The target is a DUF4843 domain-containing protein from Bacteroidia.

Target sequence: MKTSKYIFLFLLISVLCSCGKDEFKPYDQAFIHIMKDEISTTTVSSKANYVAEYKIFLSSKPLTEKLTVTYSISTGEGLQQGVDYELVNTSGELTFLPGIYDMPVRIRWKSHVLDPQKDNSLTIRIESNSLGLTMGLPGKNENQREFTITKIN

Starting minibinder: MDEIKKKALEYAEKYKKENEDVDISIESLKKDLGNSPIYTDGDIYIISFKLKDGSYFNAILDED

Folding the sequences together gives this model.
């Protein structure tokens, strides 16, 4: 009987679909994250003397209003503003107009010999946003909510 | 990682077939490069597909 074949095939398909945790599904929530080449860390030479850009990304459908993102800069005890780096944007805010999907955090690295016994890192952290979007990757670890640059001799 | 990459490609091909206006770079996804990277924290995998208008369509695989 043709009906029993279709029921058996339908049951096989249903069993495969019941393993939904093993399949990709749509994820409608937008998120804001910071990364370079899919990772949350990088290094910069202590001899660097240039403006670097570290991009904050918006992974979303088209927005209908602007998004304001607030970030913070913190460092270990080995780095000092004015000596090791300067902030180009001092407001700690980035604006994503509709149609914009990345914006740079700009750091001017300054040449200065480091004490390798100290924490010579600078961390960019996404702190808040005006639309209540997820900060970092979805999931409990909030990967890519922070980005850390370590100066090395 | 090969198995997750295969599932991501299958989903991307299914999505492209069902949404003719979406320009998804299957070649980029196969090379683990381009506009649709796979993100992970070890338990959750996220695909962000970059569309023609620059916006993103997201998909999730939760292995918990």
């Amino acid at each position: 009987m043709k009906t029993s074949k279709y029921i058996f095939l339908f049951l096989l398909i249903s069993v495969l679909c019941s393993c939904g945790k093993d399949e990709f599904k749509p994820y409608d929530q937008a998120f804001i994250h910071i990364m370079k080449d899919e990772i949350s860390t990088t290094t910069v030479s202590s001899k660097a003397n240039y403006v670097a850009e570290y991009k904050i990304f918006l992974s979303s459908k088209p927005l209908t209003e602007k998004l304001t993102v607030t970030y913070s800069i913190s460092t270990g005890e080995g780095l000092q503003q004015g000596v090791d780096y300067e902030l180009v944007n001092t407001s700690g805010e980035l604006t994503f107009l509709p149609g914009i999907y990345d914006m740079p955090v700009r750091i001017r690295w300054k040449s200065h010999v480091l004490d390798p016994q100290k924490d010579n890192s600078l961390t960019i952290r996404i702190e808040s946003n005006s639309l209540g979007l997820t900060m970092g990757l979805p999931g409990k670890n909030e990967n890519q909510r922070e980005f850390t640059i370590t100066k090395i001799n | 990682m090969d198995e997750i990459k295969k599932k991501a490609l299958e989903y991307a091909e299914k999505y492209k077939k069902e949404n003719e206006d979406v320009d998804i770079s299957i070649e980029s996804l196969k090379k683990d490069l381009g506009n649709s990277p796979i993100y992970t924290d070890g338990d959750i995998y996220i695909i962000s597909f970059k569309l023609k208008d620059g916006s993103y369509f997201n998909a999730i695989l939760d292995e918990d």

All structures and changes in binding described here were computed, not measured.

## Variant 1: I4M/I38R

The I4M/I38R variant showed greatly reduced predicted binding and had no reliable bound pose. In the binder's first helix, I4 had packed against target F24, while loop residue I38 made no steady contact. A more flexible methionine may suit that ring less well, though the new arginine could equally be responsible.

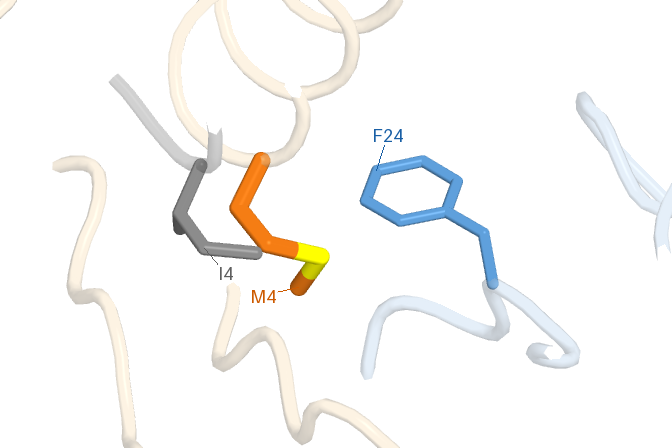
I4M beside target F24, with the old side chain gray, the new one orange and the target blue. Each close-up shows one of several predicted models, with close polar atoms joined by dashes; some don't hold up in repeat predictions, and the text doesn't count them.

## Variant 2: Y45F/I47Y/S55D

The predicted grip of Y45F/I47Y/S55D loosened sharply, leaving its placement uncertain. In binder strand 2, Y45 had rested on target F24, and I47 had no steady partner. S55, in strand 3, had fitted against target K61, P62 and Y101, where a carboxylate may be costly to desolvate despite the nearby lysine.

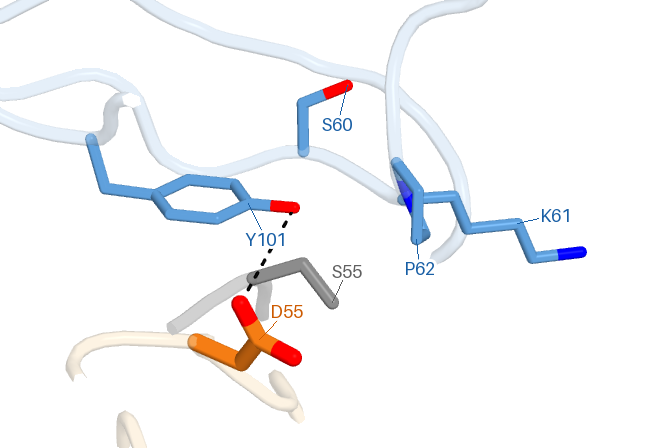
S55D with target S60, K61, P62 and Y101.

## Variant 3: Y39K/S48A/S55L

For Y39K/S48A/S55L, predicted affinity was far below the parent's, and no dependable complex emerged. The swaps removed the strand 1 ring that lay against target E38 and L137, deleted the strand 2 hydroxyl that hydrogen-bonded to target S59, and added bulk beside target P62. Any of these could have hurt.

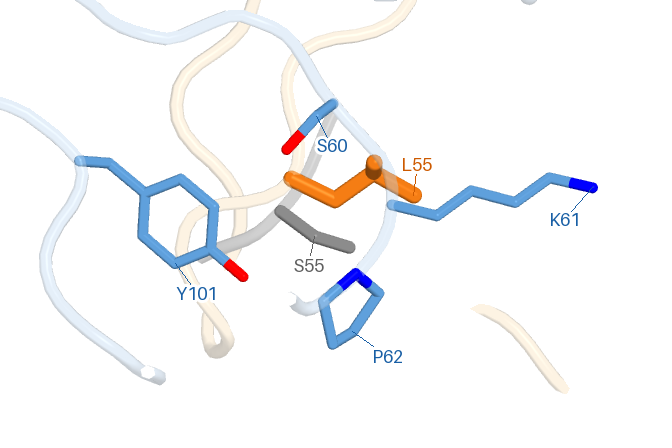
S55L with target S60, K61, P62 and Y101.

## Variant 4: Y11E/D41T/G54D

Y11E/D41T/G54D greatly weakened predicted binding, and the binder could not be placed reliably. Its D41, in strand 1, had hydrogen-bonded to target N141, an interaction threonine may not reproduce. Binder Y11 and G54 had only grazed target P26 and Y101, respectively.

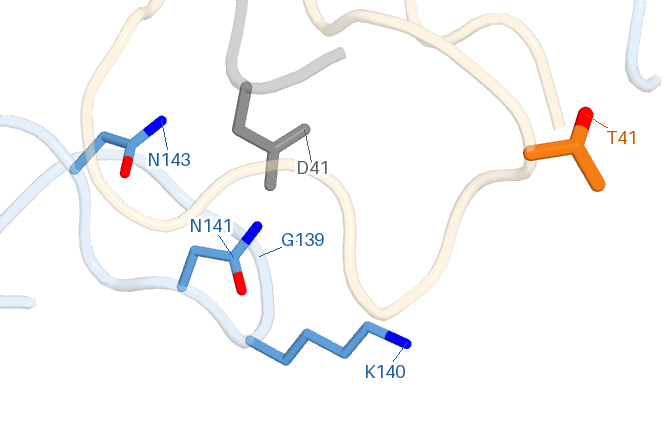
D41T overlaid on the parent's pose, near target G139, K140, N141 and N143.

## Variant 5: Y39E/G54Y/S55Y

Y39E/G54Y/S55Y was predicted to make a much looser binder, with no convincing pose. Glutamate replaced the binder ring next to target E38, plausibly trading packing for repulsion. The two new tyrosines may also have crowded the surface around target Y101.

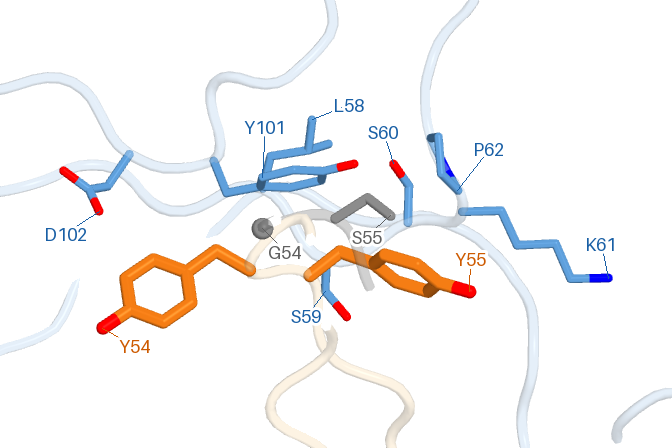
G54Y and S55Y near target S60, K61, P62 and Y101.

## Variant 6: A8Y/Y11L/D62W

Following A8Y/Y11L/D62W, the modelled complex was far less stable and its geometry uncertain. Binder A8 and D62 had no steady target contacts, and Y11 only brushed target P26, so the contacts do not explain the loss. The starting design remained the parent.

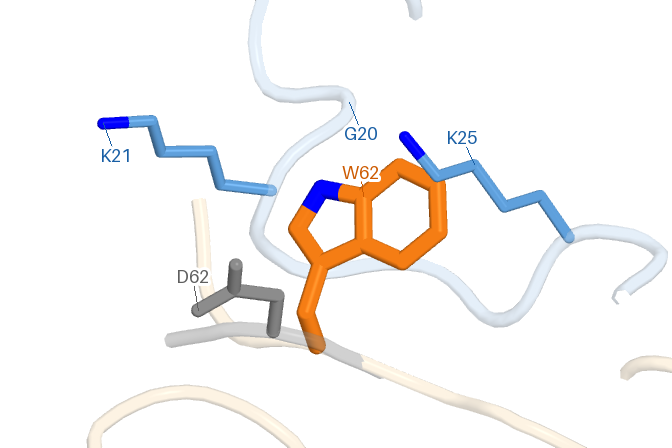
D62W overlaid on the parent's pose, near target G20, K21 and K25.

## Variant 7: Y11F/I38V/D53N

The Y11F/I38V/D53N variant showed greatly improved predicted binding and became the parent. Where binder Y11 had skimmed target P26, F11 packed against target P26, Y27 and D28. Losing the hydroxyl may have let this helix 1 ring settle closer, although the swap was never isolated.

In the binder's loops, V38 still had no steady contact and N53 only grazed target P62. Elsewhere, the backbone of binder T40 gained a hydrogen bond to target N143, and binder I60 gained packing against target D28.

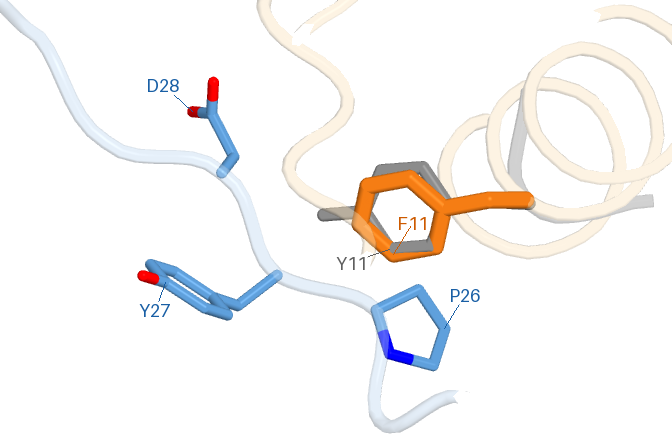
Y11F with target P26, Y27 and D28, the old binder overlaid on the new pose.

## Variant 8: Y39E/D41P/G54P

With Y39E/D41P/G54P, the predicted grip slackened greatly and no reliable pose remained. In the new parent, Y39 packed against target E38, L137 and Q144, while D41 hydrogen-bonded to target N141 and the K140 backbone. Both side chains were lost, and prolines, which lack an amide hydrogen, may also have disrupted binder strands 1 and 3.

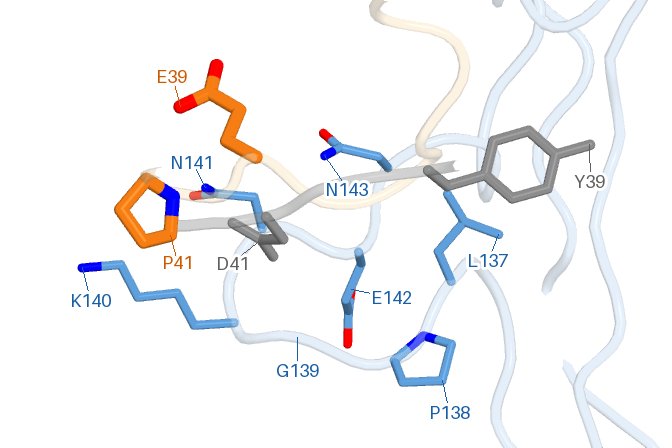
Y39E and D41P overlaid on the parent's pose, along target residues L137 to N143.

## Variant 9: Y15S/A59P/E63K

Predicted affinity for Y15S/A59P/E63K was lower than the parent's. In binder helix 1, Y15 had hydrogen-bonded to target K61, which serine was presumably too short to reach. In strand 3, P59 still brushed target Y27 and K63 still packed against target F24. The contacts recently gained by binder T40 and I60 also disappeared.

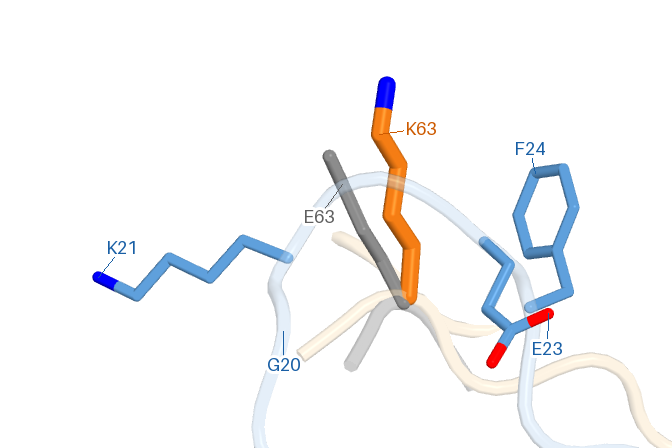
E63K with target G20, K21, E23 and F24.

## Variant 10: I60E/D62Q

I60E/D62Q, in binder strand 3, severely weakened predicted binding. I60 had paired backbone to backbone with target Y27 and packed against target Y27, D28, Q29 and P138. E60 instead paired and formed a salt bridge with target K25, previously the backbone partner of binder D62. The strand seems to have slipped out of register, and the new salt bridge evidently did not compensate.

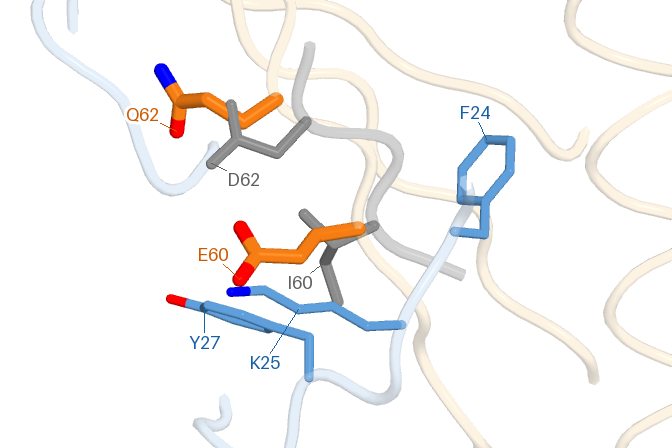
I60E and D62Q with target F24, K25 and Y27, the old binder overlaid on the new pose.

## Variant 11: K14R/D62Q

K14R/D62Q made a tighter binder in the prediction, and both swaps were carried forward. Binder Q62 kept the backbone bond to target K25, while R14, in helix 1, just reached target P26. Binder Y15 gained packing against target D28, and binder D64 gained packing and a salt bridge with target K25, so the benefit may have been indirect. Since D62Q was tolerated here, I60E looks the likelier culprit in variant 10.

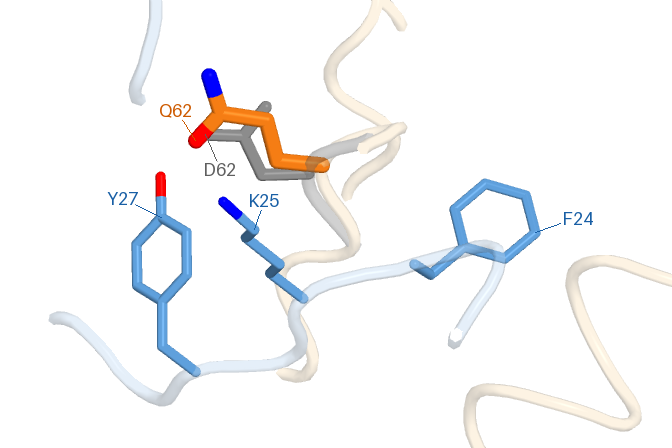
D62Q with target F24, K25 and Y27.

## Variant 12: Y39L/S48T/I60E

After Y39L/S48T/I60E, the computed complex was much less stable, with no trustworthy pose. The binder lost its ring beside target L137, gained a methyl next to the hydroxyl that bonded target S59, and put a charge where I60 had met target P138. Their effects cannot be separated.

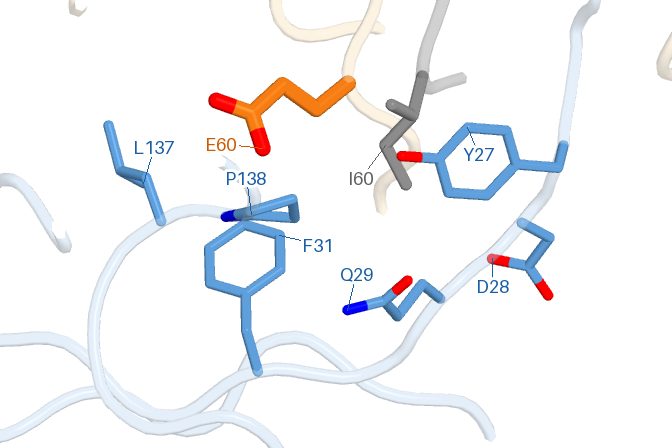
I60E overlaid on the parent's pose, near target Y27, D28, Q29 and P138.

## Variant 13: N35K/Y39L

The N35K/Y39L variant showed far weaker predicted binding and could not be positioned reliably. N35, in binder helix 2, had no steady target contact, which points toward Y39L. Leucine is hydrophobic but may lack the reach and flat face needed to span target E38, L137 and Q144.

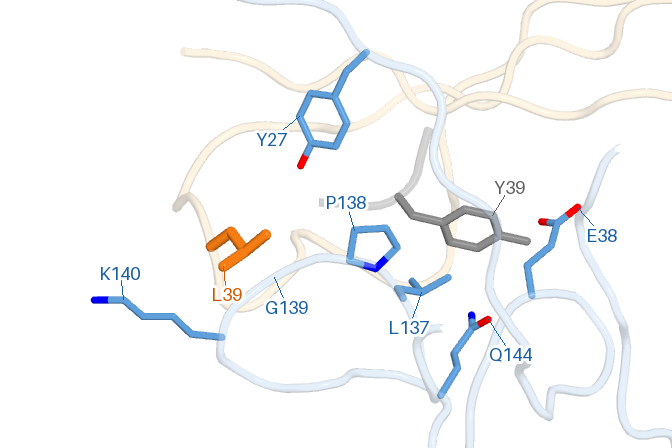
Y39L overlaid on the parent's pose, near target E38, L137, P138 and Q144.

## Variant 14: Y39L/S48T

The modelled grip of Y39L/S48T loosened drastically, again without a dependable pose. Threonine retains a hydroxyl that could in principle bond to target S59, whereas leucine gives up the aromatic ring. That adds to the suspicion on Y39L without clearing S48T.

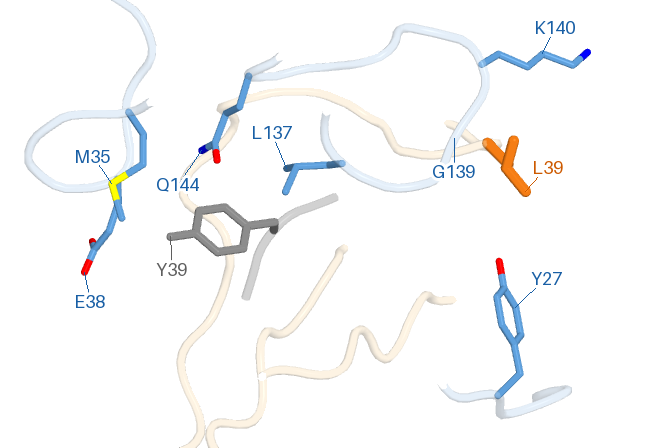
Y39L overlaid on the parent's pose, near target M35, E38, L137 and Q144.

## Variant 15: F11Y/F57L/I60L

For F11Y/F57L/I60L, computed affinity was far lower and the pose shifted. Binder residue 11 moved from target P26 and Y27 to F24, and binder residue 57 lost its packing against target D28. L60 paired with the backbone of target K25 instead of Y27, echoing the slip seen with glutamate.

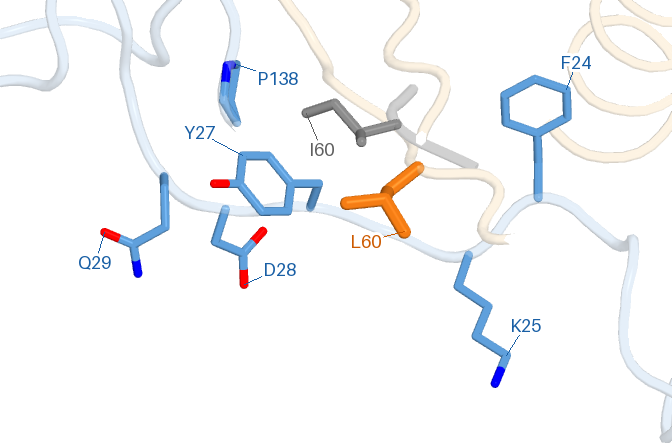
I60L with target K25, Y27, D28, Q29 and P138.

## Variant 16: E3K/Y39N/E63L

E3K/Y39N/E63L strongly weakened predicted binding, leaving no credible placement. E3K removed a like-charge pairing with target E23, and leucine might have replaced binder E63's packing against target F24. Any benefit was outweighed, plausibly because the small N39 could not cover the surface that tyrosine had.

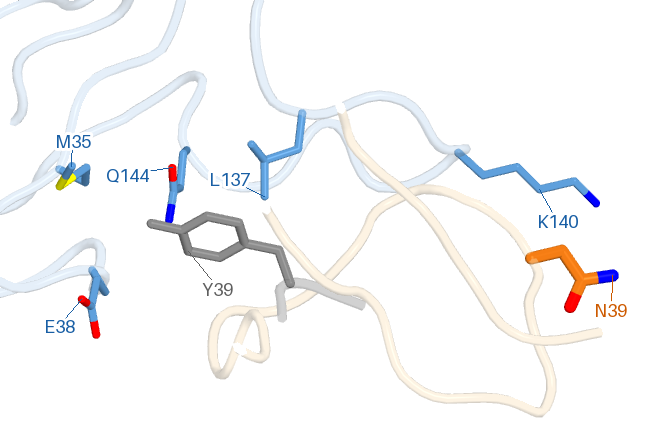
Y39N overlaid on the parent's pose, near target E38, L137 and Q144.

## Variant 17: I60L/Q62D

I60L/Q62D was predicted to give a far looser binder. L60 again paired with target K25 and packed only against target Y27, while binder D62 had no steady contact. Aspartate at 62 had been compatible with the unshifted pose in variant 7, so leucine probably drove the slip. Isoleucine's beta-branched shape favors strands and may help hold this one in register.

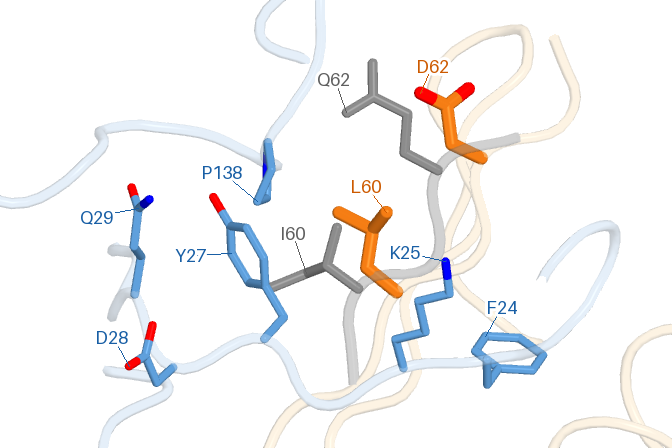
I60L and Q62D with target K25, Y27, D28, Q29 and P138.

## Variant 18: Y39L/I60E

Following Y39L/I60E, the predicted complex was far less stable and had no well-defined arrangement. Both original binder side chains had packed against the target loop carrying L137 and P138. This was variant 12 without S48T, so that swap was not needed for a large loss.

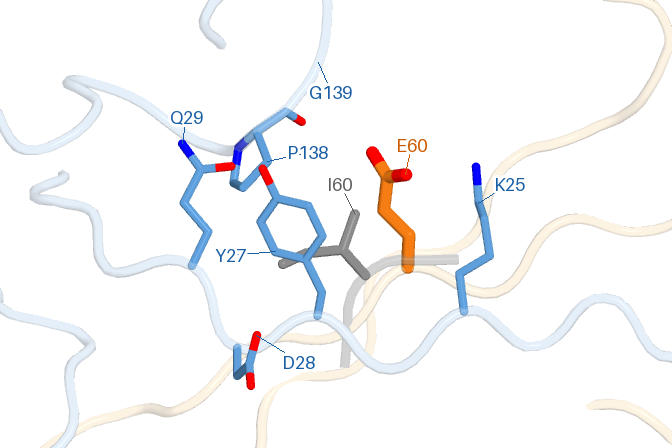
I60E with target Y27, D28, Q29 and P138.

## Variant 19: N53G/S55L/D64M

The N53G/S55L/D64M variant showed much poorer predicted binding, in a shifted pose. At the binder's end, M64 kept the backbone bond to target E23 but lost the salt bridge to target K25. G53 lost a glancing contact with target P62, and L55 left target K61, P62 and Y101 for target Y6, consistent with the original site preferring a small residue.

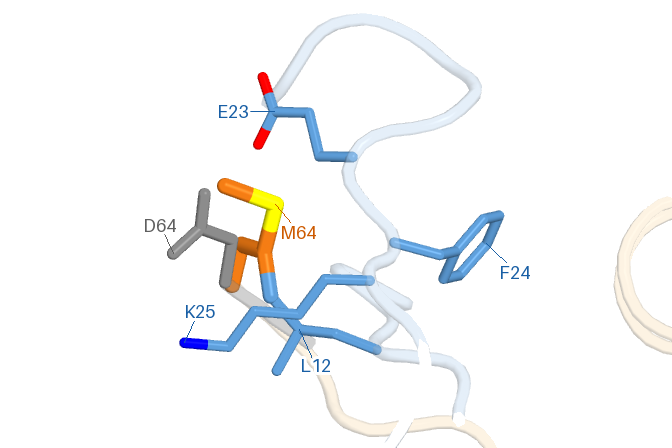
D64M with target E23, F24 and K25, the old binder overlaid on the new pose.

## What the predictions favor

The best design was variant 11, which carried Y11F/K14R/I38V/D53N/D62Q and was predicted to bind far better than the start.

Final sequence: MDEIKKKALEFAERYKKENEDVDISIESLKKDLGNSPVYTDGDIYIISFKLKNGSYFNAILQED

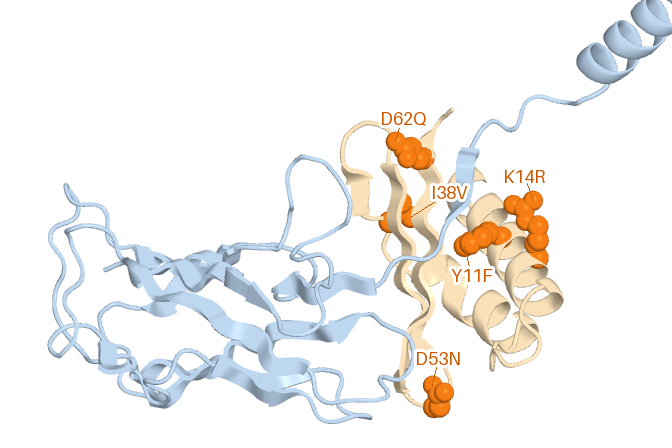
The final complex, with the target pale blue, the binder pale orange and side chains that differ from the start as orange spheres.

The predictions favor a binder whose third strand pairs with the target backbone in one register: binder Y56 with target S60 and K61, and binder I60, Q62 and D64 with target Y27, K25 and E23, respectively. The strongest side-chain evidence supports isoleucine at binder position 60, against target Y27 and P138, and tyrosine at 39, against target E38, L137 and Q144. Because swaps always came in groups, these remain inferences.

The models also favor binder F11 over target P26 and Y27, a small serine at binder 55, and an acidic binder residue 64 beside target K25. Binder Y15, D41 and S48 supply hydrogen bonds to target K61, N141 and S59, respectively, while binder I4, Y45 and L61 provide hydrophobic packing around target F24. The predictions argue against leucine or glutamate at binder 60, nonaromatic residues at 39, bulk or charge at 54 and 55, and proline in the strands.